# Designing an antibody Fv against UPF0225 protein FHX52_1342

The target is UPF0225 protein FHX52_1342: MTLGGGSRVVPEGELCPCDSTLPYAACCGPLVAGERLASTAEQLMRSRYTAYAVGEALHGWRTWHPATRPERVTPDPATTWTGLTVLRVEGGGEDDETGVVEFVARWREPSAGRGARTGELHEVSRFGRRAGRWLYVDGDVG

The starting Fv, numbered sequentially along each chain: VH: EVQLVESGGGLVQPGGSLRLSCAASGFTLSYQGMHWVRQAPGKGLEWVGLINPYAGASIYDPKFQDRATISADNSKNTAYLQMNSLRAEDTAVYYCARTAFRRLQYWGQGTLVTVSS VL: DIQMTQSPSSLSASVGDRVTITCRASRDLNYELNWYQQKPGKAPKVLIYYADELQEGVPSRFSGSGSGTDYTLTISSLQPEDFATYYCLQGILLPMTFGQGTKVEIK

Backbone model:
Amino acid sequence: MTLGGGSRVVPEGELCPCDSTLPYAACCGPLVAGERLASTAEQLMRSRYTAYAVGEALHGWRTWHPATRPERVTPDPATTWTGLTVLRVEGGGEDDETGVVEFVARWREPSAGRGARTGELHEVSRFGRRAGRWLYVDGDVG
Amino acid sequence: EVQLVESGGGLVQPGGSLRLSCAASGFTLSYQGMHWVRQAPGKGLEWVGLINPYAGASIYDPKFQDRATISADNSKNTAYLQMNSLRAEDTAVYYCARTAFRRLQYWGQGTLVTVSS
Amino acid sequence: DIQMTQSPSSLSASVGDRVTITCRASRDLNYELNWYQQKPGKAPKVLIYYADELQEGVPSRFSGSGSGTDYTLTISSLQPEDFATYYCLQGILLPMTFGQGTKVEIK
């Protein structure tokens, strides 16, 4: 069984979609590929955003707390994520057990007519450790 | 509101050094990258480098790599650009700028550095 | 490094004219192209990001278009306050690189 969306190869040297201004390979890439675990809640949140931006549904599902996780994660292929801004981080450090990350993400998609429909996702996301791993729990969407 | 204020410009002799400051308010520097961009009189914009406090790394245009250092003091919400071995062509207005949504959205008003004997 | 070439380097136009400025990159930018306006003595300000997204607070007479290596900024009806220099910026790779600028003079 294939979990949603195919992976995309990000060309070498391209900046990470999460707007960290680091190359993808030095930022979210290793986390999305499953090669490294997030050290902080913010790092996890950024990697989850990036996974949705590049169509890697497995990373989204894999990093979701089992108690709150949907049966599958299916990124909408019509949606293009066009930027991320982190507003606030509370806890979620390397030695913490919980964390909160507040962010705004912008998106666009074709409309039924002409032109693009755009909008923002504003979320206060909650994270927790389970067996040493950071996981997304849930969030308040505004 | 987001504000960026550069300081530390002025007249410097060739071969000298300077340290520019970028004091940030209205956001927490440690969540966002801070860039330095300069503009020589009558010339275009030139990217110098950035610090990413999220990863603790600084990245430079290669032509500045040998003599520029970008750093941050998160307790003061302030970023810095140290330039050494200054030359006349380093005369410019130096801006700090912060990204939002994958563009340089917030800019300071700049600080003038003049390198002259 | 990505080479960014703007044209024209300068232009003169009358109030009400349609103005078009182009930016060509040495590689595909995948829409990661922004447009900035800079007035004399002021810091640059973003007009367009992600090739065609209008920054909040920017008048709708500004628009962006393009894909791949070729991008365009259009001012549909030039106003006196649009006297400025315009820059494209690629944000897909480091070092970030600006186009050399286009100076727009009224009249």
């Amino acid at each position: 069984m294939t979990l949603g969306g195919g992976s995309r190869v990000v060309p070498e040297g391209e900046l990470c979609p999460c707007d960290s201004t680091l190359p993808y390979a030095a930022c979210c890439g290793p986390l999305v590929a499953g090669e490294r675990l997030a050290s902080t809640a913010e790092q996890l949140m950024r990697s989850r955003y990036t996974a949705y931006a590049v169509g890697e549904a497995l990373h989204g599902w894999r990093t979701w707390h089992p108690a709150t996780r949907p049966e599958r994660v299916t990124p909408d292929p019509a949606t293009t994520w066009t930027g991320l801004t982190v507003l606030r981080v509370e806890g979620g450090g390397e030695d913490d057990e919980t964390g909160v990350v507040e962010f705004v993400a912008r998106w666009r998609e074709p409309s039924a007519g002409r032109g693009a429909r755009t909008g923002e996702l504003h979320e206060v996301s909650r994270f927790g450790r389970r067996a040493g791993r950071w996981l997304y729990v849930d969030g308040d969407v505004g | 509101e987001v504000q960026l204020v550069e300081s530390g410009g002025g007249l410097v002799q060739p071969g000298g050094s300077l340290r520019l400051s970028c004091a940030a308010s209205g956001f927490t520097l440690s969540y966002q990258g801070m860039h330095w961009v300069r503009q020589a009189p009558g010339k275009g914009l030139e990217w110098v480098g950035l610090i990413n406090p999220y990863a603790g790394a600084s990245i430079y245009d290669p032509k500045f790599q040998d003599r520029a250092t970008i750093s941050a003091d998160n307790s003061k919400n302030t970023a810095y650009l140290q330039m050494n071995s200054l030359r006349a062509e380093d005369t410019a207005v130096y801006y700090c700028a912060r990204t939002a949504f994958r563009r340089l959205q917030y800019w300071g008003q700049g600080t003038l550095v003049t390198v002259s004997s | 490094d990505i080479q960014m070439t703007q044209s024209p380097s300068s232009l003169s136009a009358s109030v009400g004219d349609r103005v078009t400025i182009t930016c060509r990159a040495s590689r595909d930018l995948n829409y990661e192209l922004n447009w900035y306006q800079q007035k004399p003595g002021k810091a640059p300000k973003v007009l367009i990001y992600y090739a065609d997204e209008l920054q909040e607070g920017v008048p709708s007479r500004f628009s962006g278009s393009g894909s791949g290596t070729d991008y365009t900024l259009t001012i549909s009806s030039l106003q006196p306050e649009d006297f400025a220099t315009y820059y494209c910026l690629q944000g897909i790779l480091l070092p970030m690189t600006f186009g050399q600028g286009t100076k727009v003079e009224i009249k």

Every structure and binding outcome here comes from computed models of the complex, not from measurement.

## CDR-H3, CDR-H2 and the target loop

Problem: Does heavy T99N leave the target bound more firmly than the starting Fv does?

Solution: Yes, more firmly, by prediction. In CDR-H3, threonine only grazes target D19 and T21. Asparagine hydrogen-bonds to D19 and rests against T21, probably because its amide reaches farther and offers the aspartate a donor. This variant becomes the parent sequence, the best design so far, on which further swaps are made.

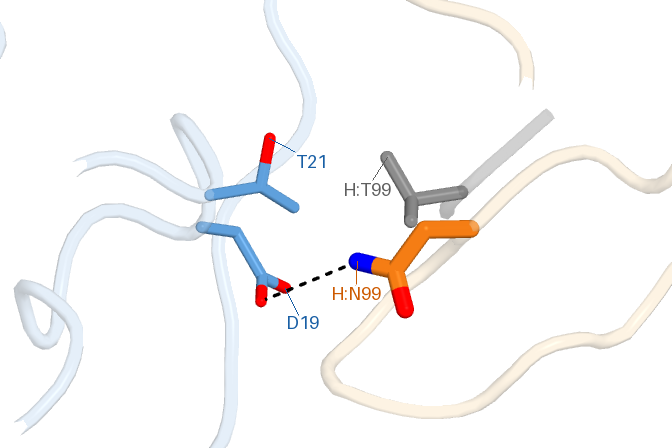
Heavy T99N is shown with the old side chain gray, the new one orange, and target D19 and T21 blue. In every panel, a dashed line is a polar contact in that particular model; the discussion ignores those that don't recur across predictions.

Problem: Is the heavy A55M variant better, worse or the same as the parent sequence for binding?

Solution: Better, in the model. Both side chains at this CDR-H2 position contact target L22, but methionine also reaches target C27 and Q43, suggesting that a long, flexible group fills the space more fully. Elsewhere, heavy H35 and light M96 engage target T21, and heavy N99 bonds to the target D19 backbone. Heavy R102 loses its packing against D19, as does light Y50 against target T82. The swap is kept.

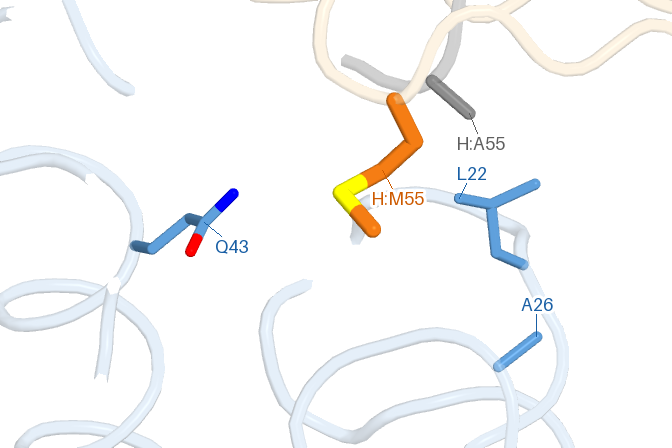
Heavy A55M is shown with target L22, A26 and Q43.

## Light-chain contacts and heavy-chain aromatics

Problem: Do light Y50G and light L93K together make the binder stick better?

Solution: Yes, predicted binding improves. In CDR-L3, lysine keeps leucine's contacts with target G13 and E14 and adds a hydrogen bond to the target E12 backbone. A positive charge plausibly suits this acidic loop. In CDR-L2, glycine removes a tyrosine that only brushes target R108. Light D52 loses its salt bridge to R108, while heavy I59 gains contact with target L22. Neither swap can be credited alone, and both carry forward.

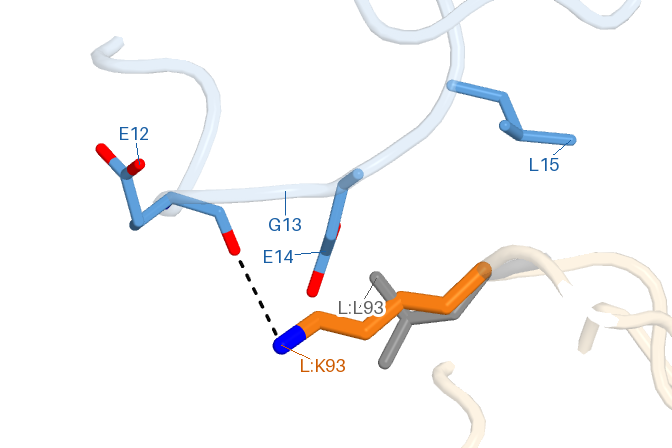
Light L93K is shown with target E12, G13, E14 and L15.

Problem: Can a variant with heavy Y31M and heavy F101L out-bind the parent sequence?

Solution: No, it is predicted to fall short. In CDR-H1, heavy Y31 lies along the target strand from V86 to V89, bonds to the V89 backbone, and bonds through its own backbone to target R46. Methionine retains only packing against target R88 and V89. In CDR-H3, leucine keeps phenylalanine's contacts with target D19, G83 and R106 but loses L84, T85 and V104. Broad rings seem to cover these strands better, though each swap's share of the loss is unknown. Both are dropped.

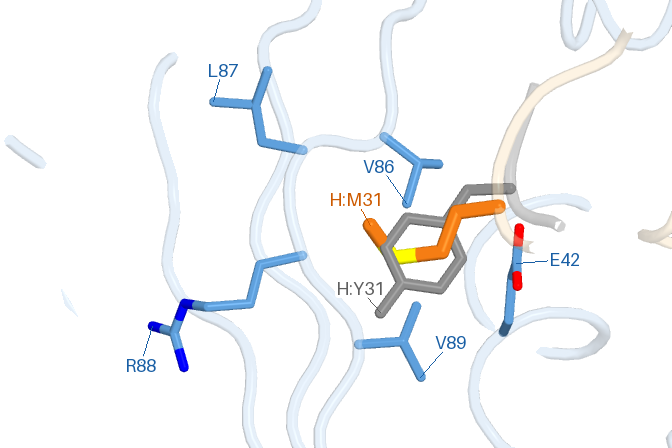
Heavy Y31M is shown with target E42 and V86 through V89.

Problem: How would binding shift if the binder took on heavy L50V and heavy Y54T?

Solution: It is expected to weaken. Both swaps shrink CDR-H2 side chains. Leucine sits against target T21, which valine hardly reaches. Tyrosine contacts target S20, E42 and R46 and hydrogen-bonds to R46, whereas threonine keeps only E42. Heavy R102 gains contact with target G83, apparently without making up the difference. Either swap, or their combination, could be responsible, and the parent sequence stands.

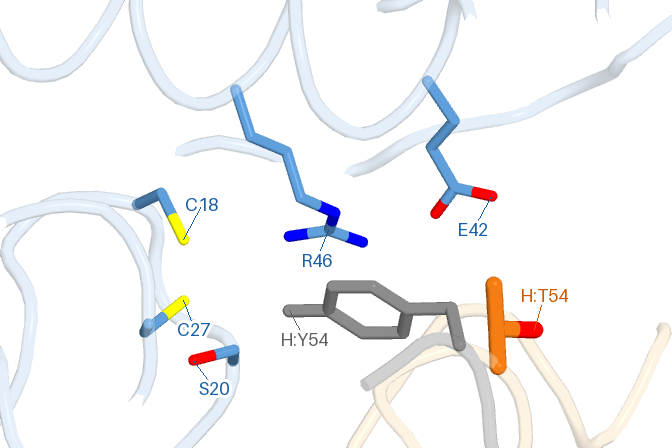
Heavy Y54T is shown with target C18, S20, C27, E42 and R46.

## Along the target loop from E14 to P23

Problem: What is the expected binding outcome of light I92L relative to the parent sequence?

Solution: Likely comparable. Either residue at this CDR-L3 position leans on target E14 and forms a main-chain hydrogen bond with the target L15 backbone. That bond needs no particular side chain, which may explain why these isomers behave alike. The swap is not kept.

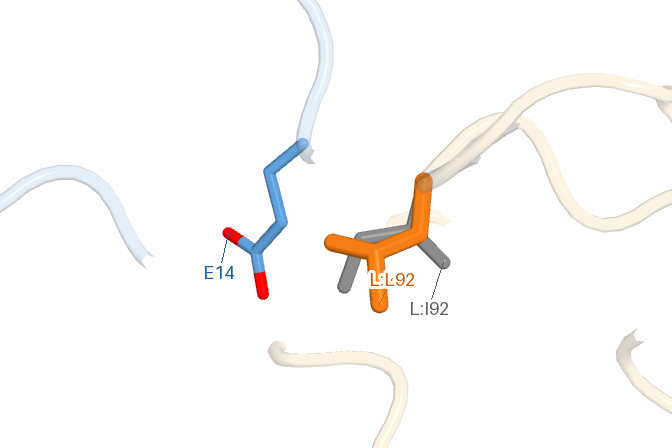
Light I92L is shown with target E14.

Problem: Does light L94A leave the target held more firmly than the parent sequence does?

Solution: No, less firmly, by prediction. This CDR-L3 leucine nestles against target L15, while alanine makes only glancing contact. Losing that hydrophobic pairing is the likely cost. Farther away, heavy M55 loses target Q43 and heavy R102 gains target G83. Leucine stays.

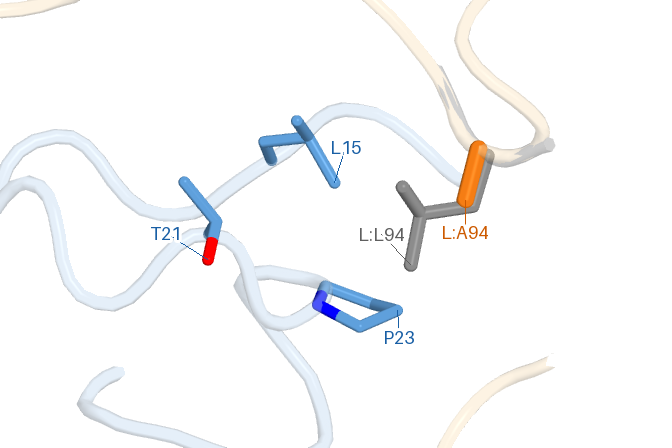
Light L94A is shown with target L15, T21 and P23.

Problem: Is a variant with heavy A57V and light R27Q better, worse or the same for binding?

Solution: The same as the parent sequence, in the model. In CDR-H2, valine touches target L22 as alanine does, while heavy I59 loses target P23. In CDR-L1, glutamine gives up arginine's salt bridge to target E14 and finds no lasting partner. That bridge may contribute little, although the swaps could also offset each other. Neither is kept.

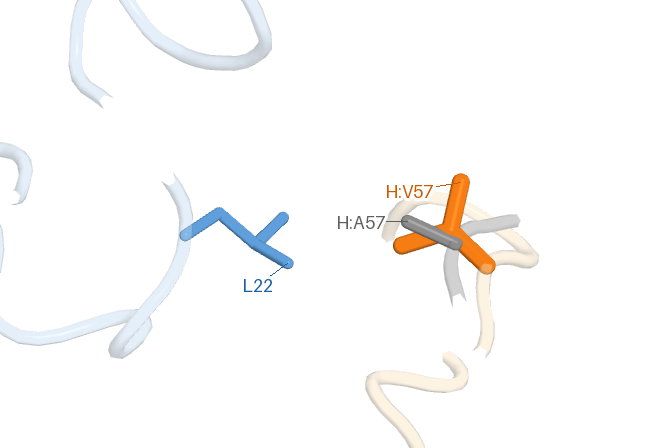
Heavy A57V is shown with target L22.

## The heavy-chain CDRs

Problem: Does heavy F101H make the binder stick better than the parent sequence?

Solution: No, predicted binding is worse. Histidine hydrogen-bonds to target T85 and still meets target R106. However, it loses the packing across target G83, L84, T85 and V104, along with the backbone hydrogen bond to target D19. A smaller, more polar ring seems a poor substitute on this strand surface. Phenylalanine stays.

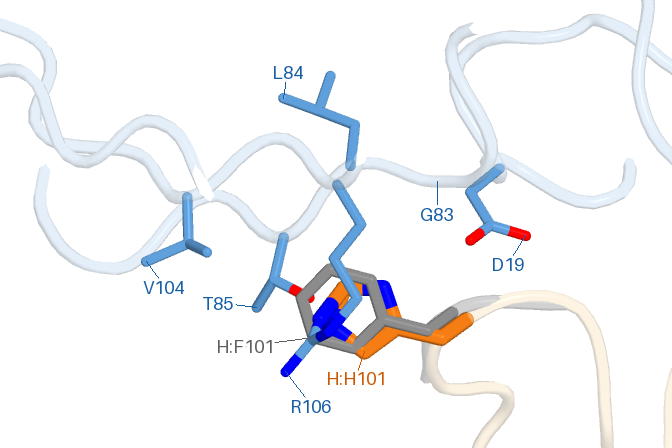
Heavy F101H is shown with target D19, G83, L84, T85, V104 and R106.

Problem: Can the heavy N52S variant out-bind the parent sequence?

Solution: No, the prediction is a tie. Serine preserves both the hydrogen bond to the target S20 backbone and the contact with target L22, so either small polar residue appears adequate. Its CDR-H2 neighbours trade contacts: heavy P53 gains target S20 and R46, heavy Y54 shifts its packing from target E42 and R46 to L22, and heavy M55 leaves L22. The parent sequence is unchanged.

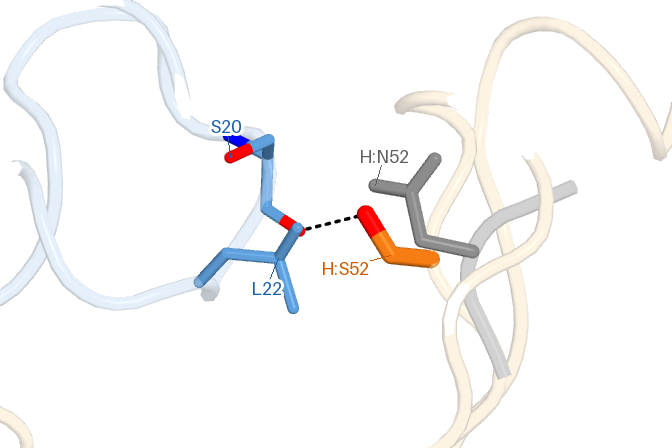
Heavy N52S is shown with target S20 and L22.

Problem: How would binding shift if the parent sequence took on heavy A57L?

Solution: It is not expected to shift. Leucine meets target L22, just as alanine and valine do, and finds no new partner. Meanwhile, heavy M55 loses target Q43 and heavy I59 loses target P23. Extra bulk here appears tolerated but unrewarded, so alanine stays.

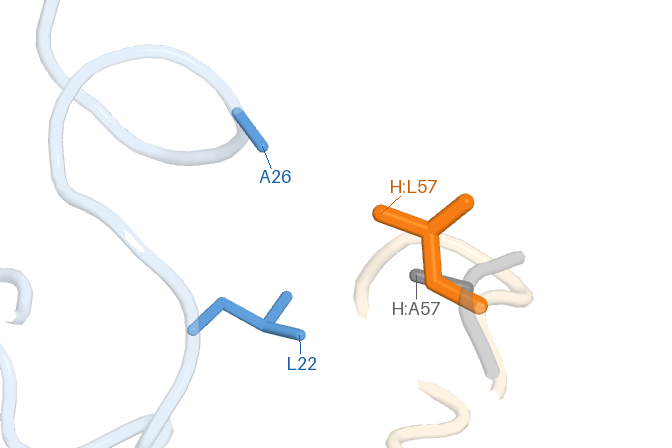
Heavy A57L is shown with target L22 and A26.

Problem: What binding outcome is expected for heavy G33A relative to the parent sequence?

Solution: Likely comparable. This CDR-H1 glycine has no consistent contact with the target, whereas alanine sets a methyl group against target T21. The added surface may be too small to matter. The swap is set aside.

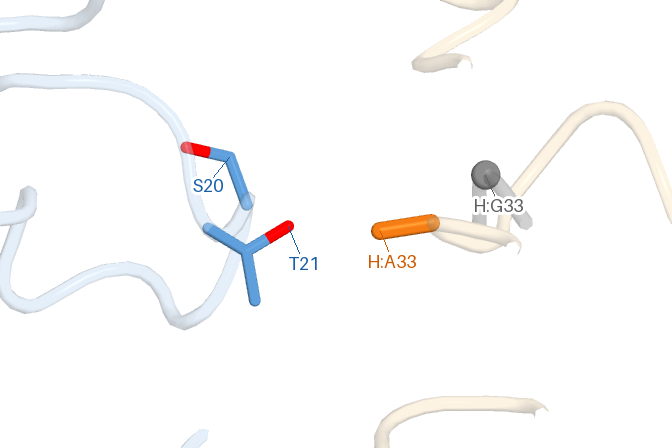
Heavy G33A is shown with target S20 and T21.

## CDR-L3 and CDR-H2

Problem: Do light I92L and light K93R leave the target bound more firmly than the parent sequence does?

Solution: No, about as firmly, by prediction. Leucine again preserves the contacts with target E14 and L15. Arginine, like lysine, bonds to the target E12 backbone and lies against G13 and E14, suggesting that either long basic side chain fits. Elsewhere, light R27 loses its salt bridge to target E14 and heavy R102 gains target G83. Neither swap carries forward.

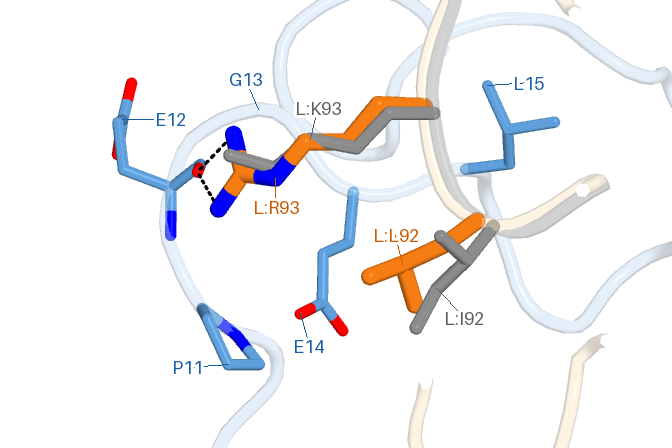
Light K93R and light I92L are shown with target P11 through L15.

Problem: Is the light G91Y variant better, worse or the same as the parent sequence for binding?

Solution: The same, in the model. Glycine in CDR-L3 scarcely meets target L15, whereas tyrosine covers target L15, D19 and T21 and hydrogen-bonds to D19. Heavy R102 also gains contacts with target C16 and D19, and light Y49 bonds to target R106, though heavy I59 loses target L22. The contacts do not explain why no improvement follows. Glycine stays.

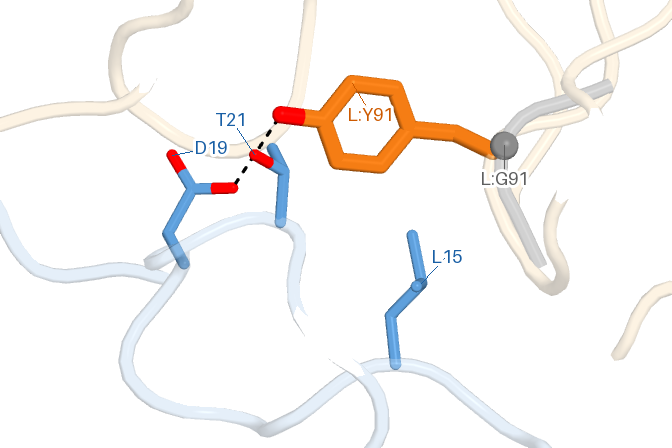
Light G91Y is shown with target L15, D19 and T21.

Problem: Does heavy Y54S make the binder stick better than the parent sequence?

Solution: No, predicted binding stays roughly where it is. Serine gives up the ring's packing against target S20, E42 and R46, and its bond to R46, but hydrogen-bonds to E42. Light L94 also gains target P23, and these additions may compensate. The ring thus seems dispensable, so the weaker prediction for heavy L50V with Y54T may reflect the valine or something particular to threonine. The swap is not kept.

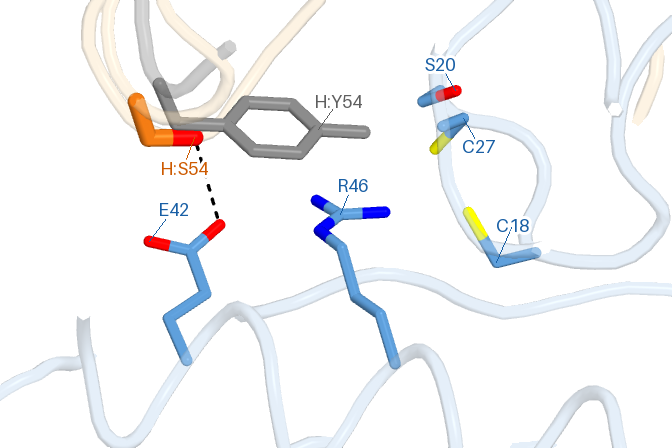
Heavy Y54S is shown with target C18, S20, C27, E42 and R46.

## The whole interface

The best design carries heavy T99N, heavy A55M, light Y50G and light L93K. It is predicted to bind far better than the starting Fv, and its interface is modelled with confidence.

Its sequence: VH: EVQLVESGGGLVQPGGSLRLSCAASGFTLSYQGMHWVRQAPGKGLEWVGLINPYMGASIYDPKFQDRATISADNSKNTAYLQMNSLRAEDTAVYYCARNAFRRLQYWGQGTLVTVSS VL: DIQMTQSPSSLSASVGDRVTITCRASRDLNYELNWYQQKPGKAPKVLIYGADELQEGVPSRFSGSGSGTDYTLTISSLQPEDFATYYCLQGIKLPMTFGQGTKVEIK

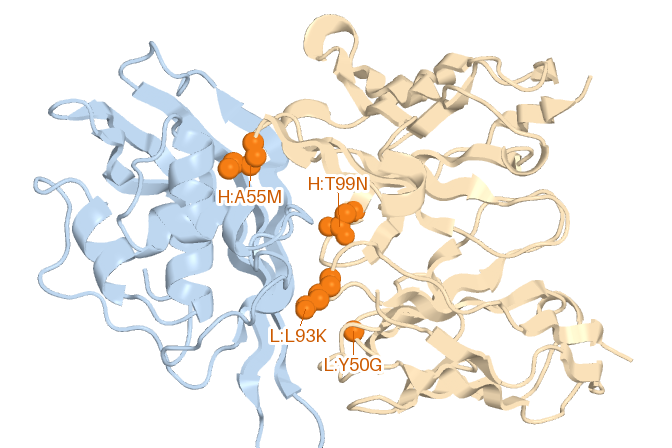
The final complex is shown with the target pale blue, the binder pale orange, and side chains that differ from the start as orange spheres.

Along the target loop from E12 to P23, the predictions favor side chains long enough to reach their partners. These include an amide at heavy 99 for target D19, methionine at heavy 55 between target L22, C27 and Q43, and leucine at light 94 for target L15. They also favor a long basic residue at light 93 near target E12, though that gain is seen only alongside glycine at light 50.

On the target strands, the predictions favor a broad nonpolar ring at heavy 101. Tyrosine at heavy 31, along target V86 to V89, also looks worth keeping, as does leucine at heavy 50 beside target T21, although the evidence for each comes from paired swaps.

Extra bulk at heavy 33, heavy 57 or light 91 brings no predicted benefit, and serine is tolerated at heavy 52 or heavy 54. The clearest changes to avoid, according to the predictions, are trimming light L94 to alanine and replacing heavy F101 with a smaller, polar ring.